# Tuning a minibinder against an Austropuccinia psidii retropepsin domain

The target is a retropepsins domain-containing protein from Austropuccinia psidii MF-1.

Target sequence: MTVCIDNSQHPLIIDSGAHCSIVARNYLENHFSNWEKQLLPAKAKNFKSASGKMTSIGTIIKEIIIPHRKGNIRLNPEFVVLDDAHIQGFLLGTDYQRMYGIGIYNGKNRNITIGTNNENKFSLDI

Starting minibinder: VPPFPPPFRFFLSSDSKDDDSGLPEAFNRLFDRVRDKIIELLHKHRKDPKKRRKYLKIWRRLNRLFYRGGFEESLAAKLAALAAIEALLQ

Structure prediction before any mutation:
Amino acid sequence: MTVCIDNSQHPLIIDSGAHCSIVARNYLENHFSNWEKQLLPAKAKNFKSASGKMTSIGTIIKEIIIPHRKGNIRLNPEFVVLDDAHIQGFLLGTDYQRMYGIGIYNGKNRNITIGTNNENKFSLDI
Amino acid sequence: VPPFPPPFRFFLSSDSKDDDSGLPEAFNRLFDRVRDKIIELLHKHRKDPKKRRKYLKIWRRLNRLFYRGGFEESLAAKLAALAAIEALLQ
């Protein structure tokens, strides 16, 4: 899905198979200025994927704006910055999916819900 | 890109009748001030593991209170909760 971050559009990948929310260092270098000054120390340094070992260089907090017909949804996830990743965009793992109450629906169209209360859910086609 | 409408962090449609036109904007300003202060403190104390852990806990509390459980409370209660979080940053 496409979201707004720092006044620009970026892909957001919602992945139920990922435990951590991540962004590639190369993606930050190519699309963001001064991202290094926003880097926070990460607890975990090493990550594994099917393609091999990946190294965390820190974390970055980014405000994500999701357009909705009822207004903008503003989220503030912490993304692990991975040195060796090749992901184009931001990946939202189960850590922040659980925090924001994100449900994934694979119906006629892929749909997500945001929020844990039935009266407070946002529904979005992706 | 045109300006976005005021952020809709929570389901305020049922609460909009109780809100003045300026109160959702005041809530967003306070939220942004608290968030920015937490981020500032995280950077200021990034070499201090105890303080970094403290401010990350407060930051996660901010996210959980205002995104996960929904706000069934009045806007005044939401502002009071934000003020309580801000006091932890003193």

All structures and effects on binding described here are computed predictions, not measurements.

## 1. F10V, W59R and N63Q

Binder F10, in a loop, grazes target F122. On binder helix 2, W59 lies against target I61, N76, P77, E78 and Y96, while N63 touches target M99 and hydrogen-bonds to Y100.

Here the mutations sharply lower predicted binding, and the starting design remains the running best. The variant has no reliable placement on the target. Losing the broad tryptophan ring is a plausible cause, though it is not tested alone.

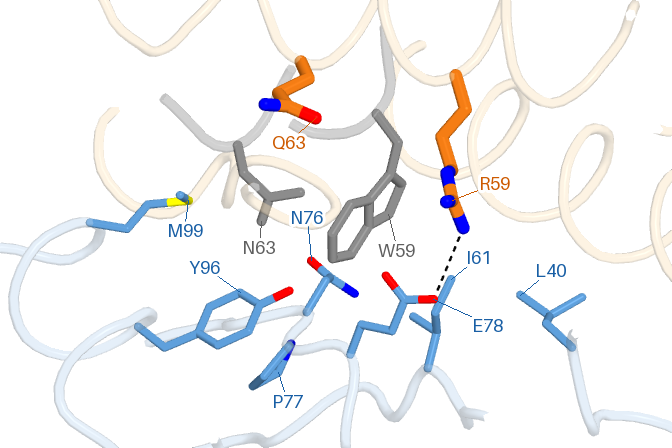
W59R and N63Q near target I61, N76, Y96 and M99, with old side chains gray, new ones orange and target residues blue. Dashes in these pictures mark polar contacts in a single prediction; the text counts only contacts that most of the models share.

## 2. P6E, F11E and G70T

Binder loop residue F11 rests on target N120 and F122. P6 brushes target N72, and G70, on helix 2, brushes target N120.

Owing to these mutations, the modelled complex weakens, and they are dropped. The binding arrangement becomes uncertain, so the contacts cannot assign a cause.

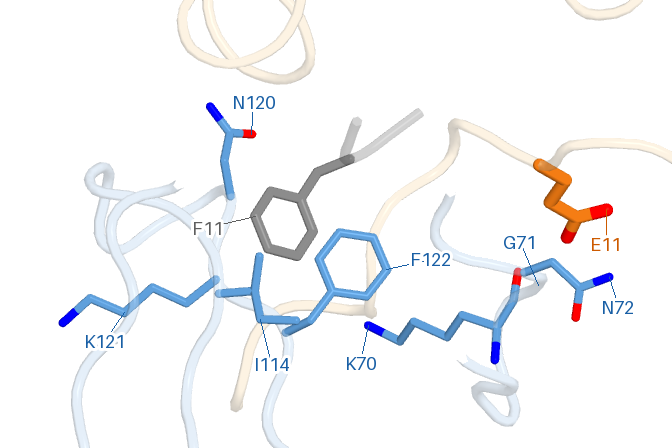
F11E near target N120 and F122, with the variant laid onto the earlier design's pose.

## 3. F11N

The binder phenylalanine beside target N120 and F122 now changes alone.

The F11N variant should bind about as well as the running best, which is retained. The asparagine finds no lasting partner, suggesting that the ring's contacts are dispensable.

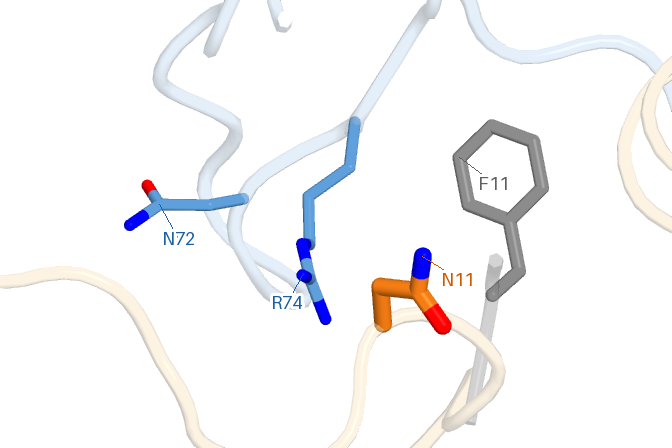
F11N with target N72 and R74, the old binder laid onto the new pose.

## 4. D32L, N63D and R64A

On binder helix 1, D32 forms a salt bridge with target R74, close to the like-charged E63. Binder N63 hydrogen-bonds to target Y100, and R64 skims target M99.

Engineered into the running best, these mutations greatly loosen predicted binding and are discarded. No dependable pose emerges. Removing a salt bridge or placing a carboxylate beside the nonpolar target M99 could each be costly.

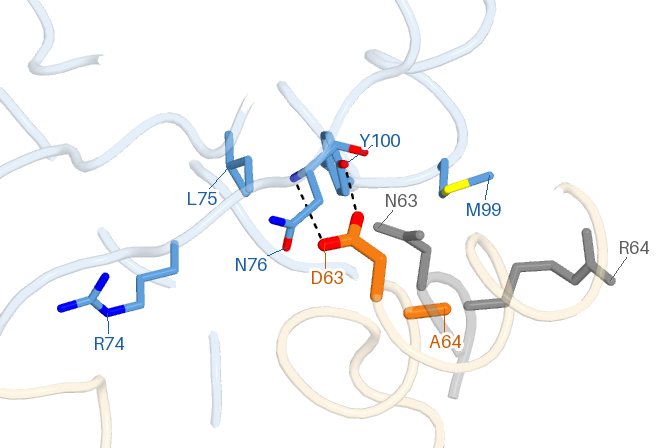
N63D and R64A near target N76, M99 and Y100.

## 5. Y67W

Y67, on binder helix 2, touches target L75 and Y100 and hydrogen-bonds to the backbone of target R74.

Here Y67W greatly raises predicted binding and becomes the running best. The binder repositions, and W67 nestles among target I73, L75, Y100, I114, G115 and F122, with a backbone-to-backbone hydrogen bond to T116. Binder W59 gains a hydrogen bond to target Y96. The larger indole probably fills this hydrophobic site more completely, outweighing the tyrosine's lost bond.

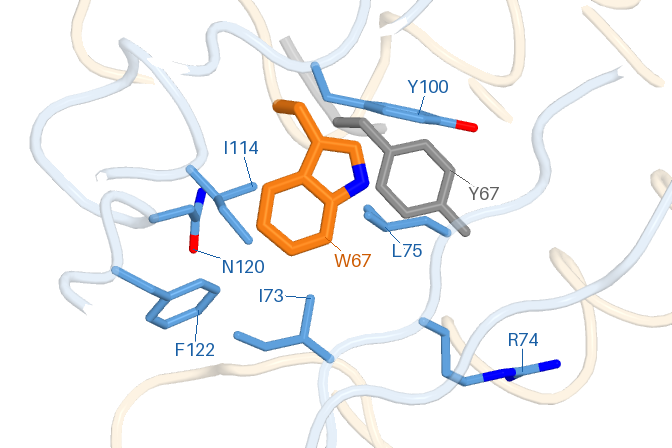
Y67W among target I73, L75, Y100, I114 and F122.

## 6. R9F, R35K and L56D

Binder loop residue R9 grazes target N72. R35, on helix 1, pairs with target E63 near R74, and L56, on helix 2, only skims target E78.

Owing to these mutations, the modelled complex strengthens, and all are carried forward. F9 has no steady partner, while K35 keeps the salt bridge and hydrogen-bonds to target N76. D56 bridges to target K43 despite the nearby E78, although binder W59 loses its bond to target Y96. The new charge pair may help, but no mutation is isolated.

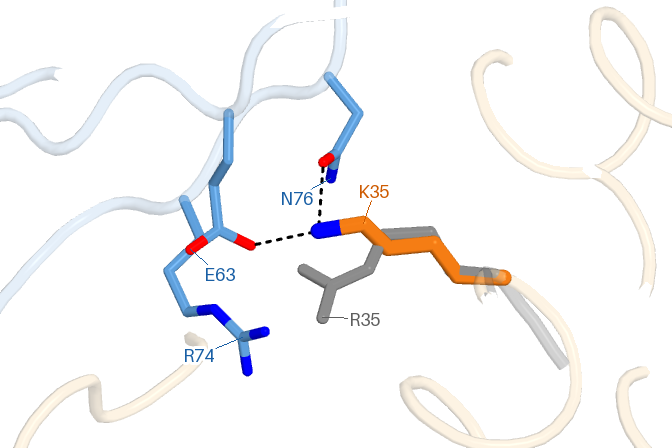
R35K beside target E63, R74 and N76.

## 7. R46H

R46, in the loop between the binder's helices, leans on target P41.

The R46H variant should bind far less tightly than the running best and is set aside. Histidine still touches P41, but the binder shifts: W67 leaves target I73, L75 and Y100, and binder F66 meets the latter two instead. The cost probably lies in this distant rearrangement, which the local contact does not explain.

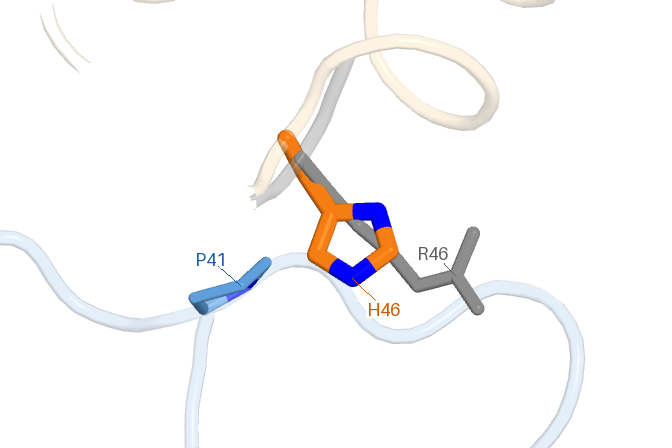
R46H beside target P41.

## 8. L12R, L42M and N63Q

Binder loop residue L12 brushes target R74, and L42, on helix 1, rests on target L40. Binder N63 touches target N76 and M99 and hydrogen-bonds to Y100.

Engineered into the running best, these mutations tighten predicted binding and are kept. R12 has no steady contact, M42 stays on L40, and Q63 preserves the bond to Y100. Binder W59 regains its bond to target Y96 and binder R68 reaches target T116, while binder K35 loses its bond to target N76. Credit cannot be divided, but glutamine at 63 is evidently acceptable here, adding to the suspicion of W59R in step 1.

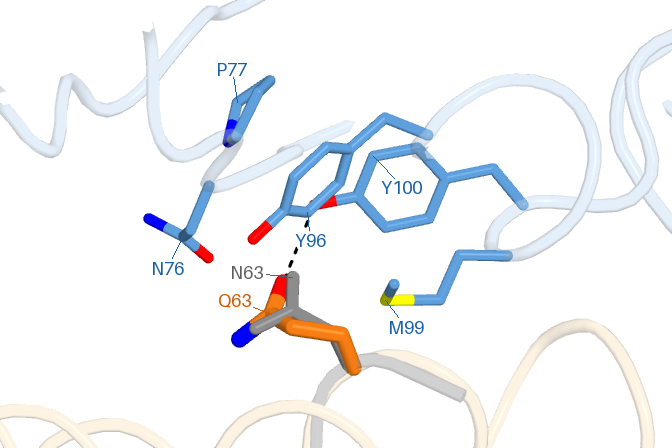
N63Q near target N76, M99 and Y100.

## 9. F11S, D56R and R60H

Binder F11 now lacks a steady partner. D56 pairs with target K43, and R60, also on helix 2, lies against target M99.

Here the mutations keep predicted binding roughly steady, and the running best stands. S11 grazes target K70, and H60 stays on M99. R56 hydrogen-bonds to the backbone of target P41 and bridges to target E78, which binder R52 releases. With target K43 and E78 both in reach, position 56 can apparently find a partner for either charge.

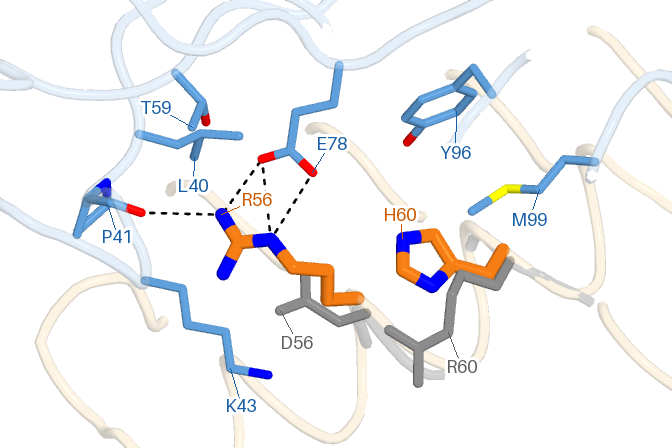
D56R and R60H near target P41, K43, E78 and M99.

## 10. F4Y, F31K and R68L

Binder loop residue F4 has no lasting contact, and F31, on helix 1, brushes target N76. R68, on helix 2, spans target M99 and T116.

Owing to these mutations, the modelled complex weakens greatly, and they are dropped. The pose moves, Y4 remains unengaged, K31 approaches the like-charged target R74, and L68 retains only M99. Repulsion and shorter reach may both contribute.

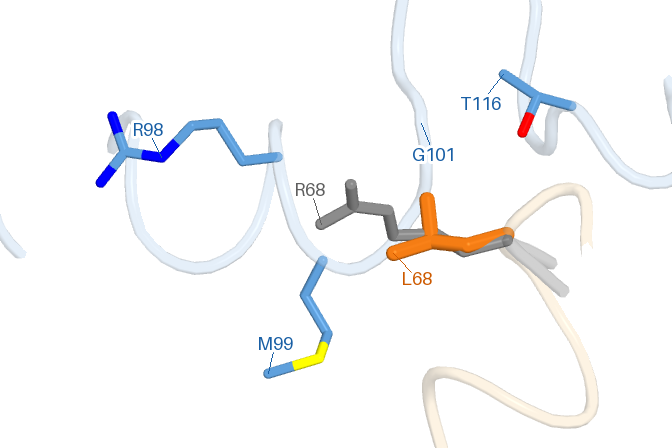
R68L near target M99 and T116.

## 11. F8D, H45Y and D56R

Binder loop residue F8 sits against target H68, K70 and F122. H45, on helix 1, has no steady partner, and D56 pairs with target K43.

This variant should bind far less tightly than the running best and is not kept. The binder shifts, with neither D8 nor Y45 engaged. R56 makes the same contacts as in step 9, where it was tolerated, so the lost ring at position 8 is the likelier cause.

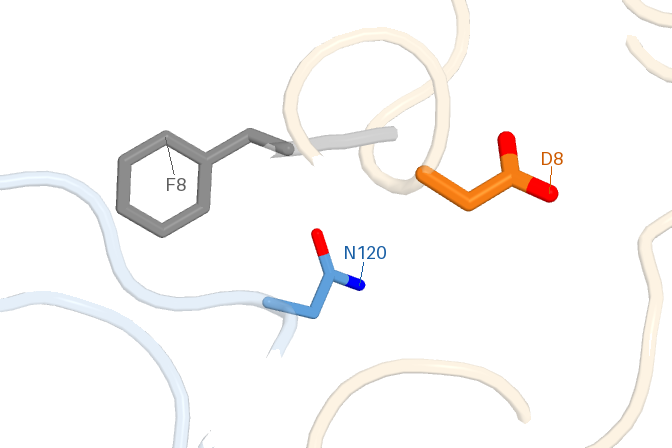
F8D with target N120, the old binder laid onto the new pose.

## 12. F9Y, R60L and R64A

Binder F9 lightly touches target N120 and F122, while R60 and R64 both lie against target M99.

Engineered into the running best, these mutations severely loosen predicted binding and are discarded. Y9 settles on F122, but L60 and A64 only graze M99. Binder W67 loses target F122 and its backbone bond to T116, and W59 loses its bond to target Y96. The long arginines may help seat helix 2 by covering the methionine.

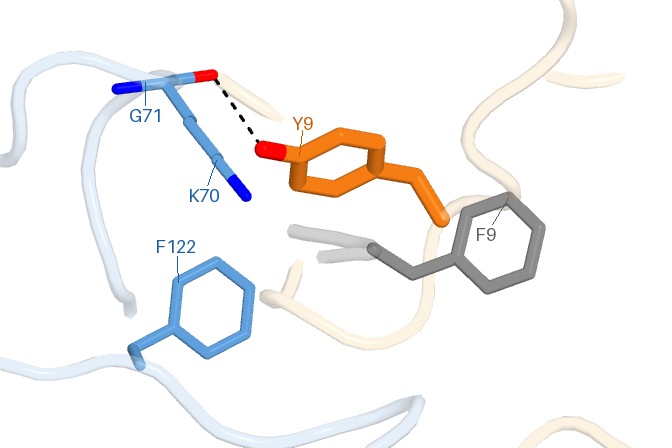
F9Y near target K70, G71 and F122.

## 13. P6L, R52Y and F71A

Binder P6 has no steady contact. R52, on helix 2, touches target L40 and bridges to E78 near K43. Binder loop residue F71 rests on target N117.

Here the mutations sharply lower predicted binding, leaving the running best unchanged. L6 skims target R74, Y52 lies on target L40 and P41, and A71 touches target N117 and E119. The pose shifts, pulling binder W67 off target I73. The lost salt bridge may matter, though binder R56 could have covered a similar loss in step 9.

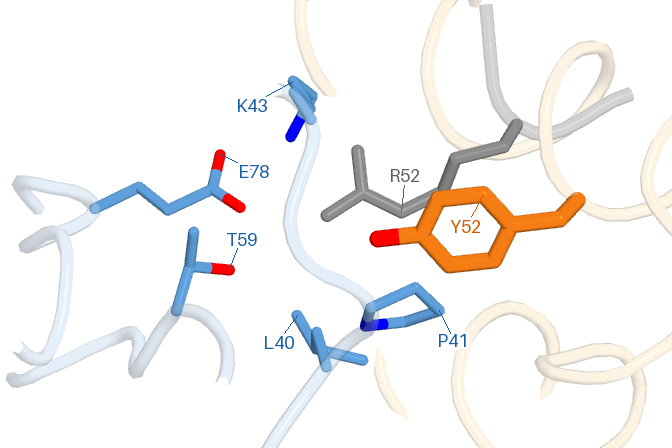
R52Y near target L40, P41, K43 and E78.

## 14. F9Y, I39D and R52I

Binder F9 brushes target N120 and F122, I39 on helix 1 meets target I61, and R52 contacts target L40 and E78.

Owing to these mutations, the modelled complex weakens greatly, and they are dropped. No reliable placement is found. Putting a charge against isoleucine and removing a salt bridge are both plausible causes.

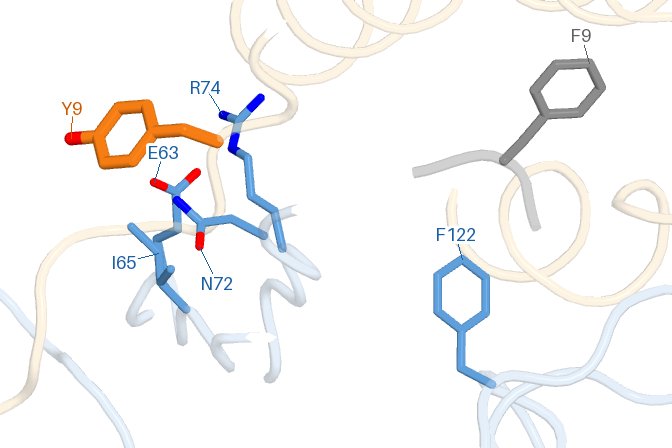
F9Y near target N72, R74 and F122, with the variant laid onto the earlier design's pose.

## 15. F8M, F31I and Q63M

Binder F8 contacts target H68, K70 and F122, and F31 skims target N76. Binder Q63 touches target N76 and M99 and hydrogen-bonds to Y100.

This variant should bind much less tightly than the running best and is set aside. In a shifted pose, M8 only grazes target N72, I31 is unengaged and M63 retains just M99. Methionine supplies neither a flat ring nor an amide, and either absence may contribute.

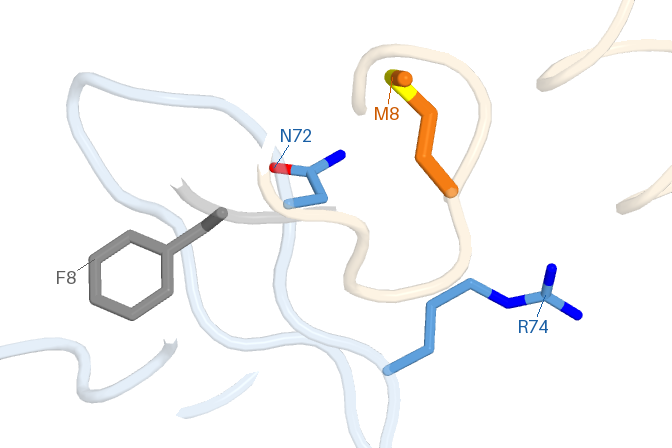
F8M with target N72 and R74, the old binder laid onto the new pose.

## 16. R60H

Binder R60, which lies against target M99, changes alone.

Engineered into the running best, R60H greatly loosens predicted binding and is not kept. H60 still touches M99, but binder R64 no longer does. That small change hardly explains the loss. The same mutation was tolerated alongside F11S and D56R, so its effect appears to depend on context.

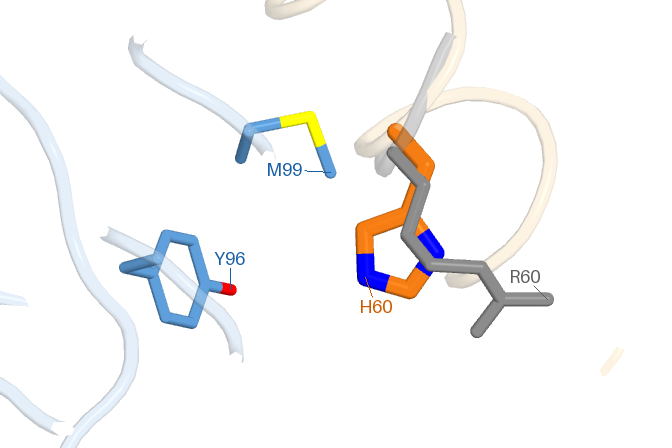
R60H near target Y96 and M99.

## What the target wants

The overall best design comes from step 8 and carries R9F, L12R, R35K, L42M, L56D, N63Q and Y67W. It has a confidently modelled interface and is predicted to bind far better than the starting design.

Final sequence: VPPFPPPFFFFRSSDSKDDDSGLPEAFNRLFDRVKDKIIELMHKHRKDPKKRRKYDKIWRRLQRLFWRGGFEESLAAKLAALAAIEALLQ

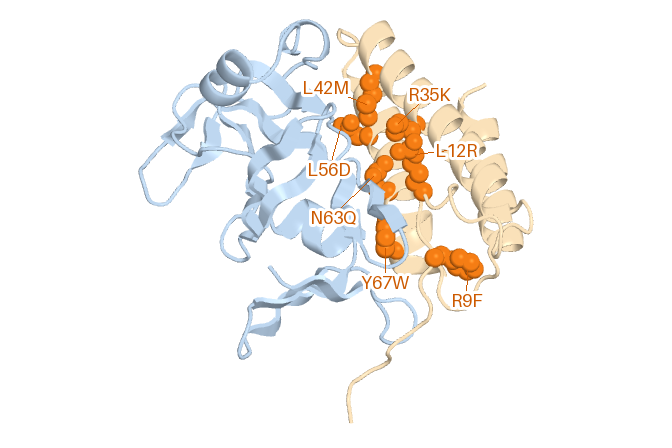
The final complex, with the target pale blue, the binder pale orange and side chains that differ from the start as orange spheres.

The predictions most clearly favor tryptophan at binder position 67, in the hydrophobic site around target I73, L75, Y100, I114 and F122. Single mutations also support arginine over histidine at binder 46, beside target P41, and at binder 60, on target M99, although the latter depends on context.

Grouped mutations give less certain guidance. They favor binder W59 against target I61 and Y96, an amide at binder 63 for target Y100, and long arginines at binder 64 and 68 over target M99. Binder F8 suits the patch at target H68, K70 and F122, and nonpolar binder residues 39 and 42 suit target I61 and L40. The favored charge pairs join binder D32, K35, R52 and D56 to target R74, E63, E78 and K43, respectively. Binder position 11 tolerates small polar residues.

The predictions discourage new charges against nonpolar target surfaces, a positive charge at binder 31 near target R74, shorter side chains over target M99, and changes that unseat binder W67.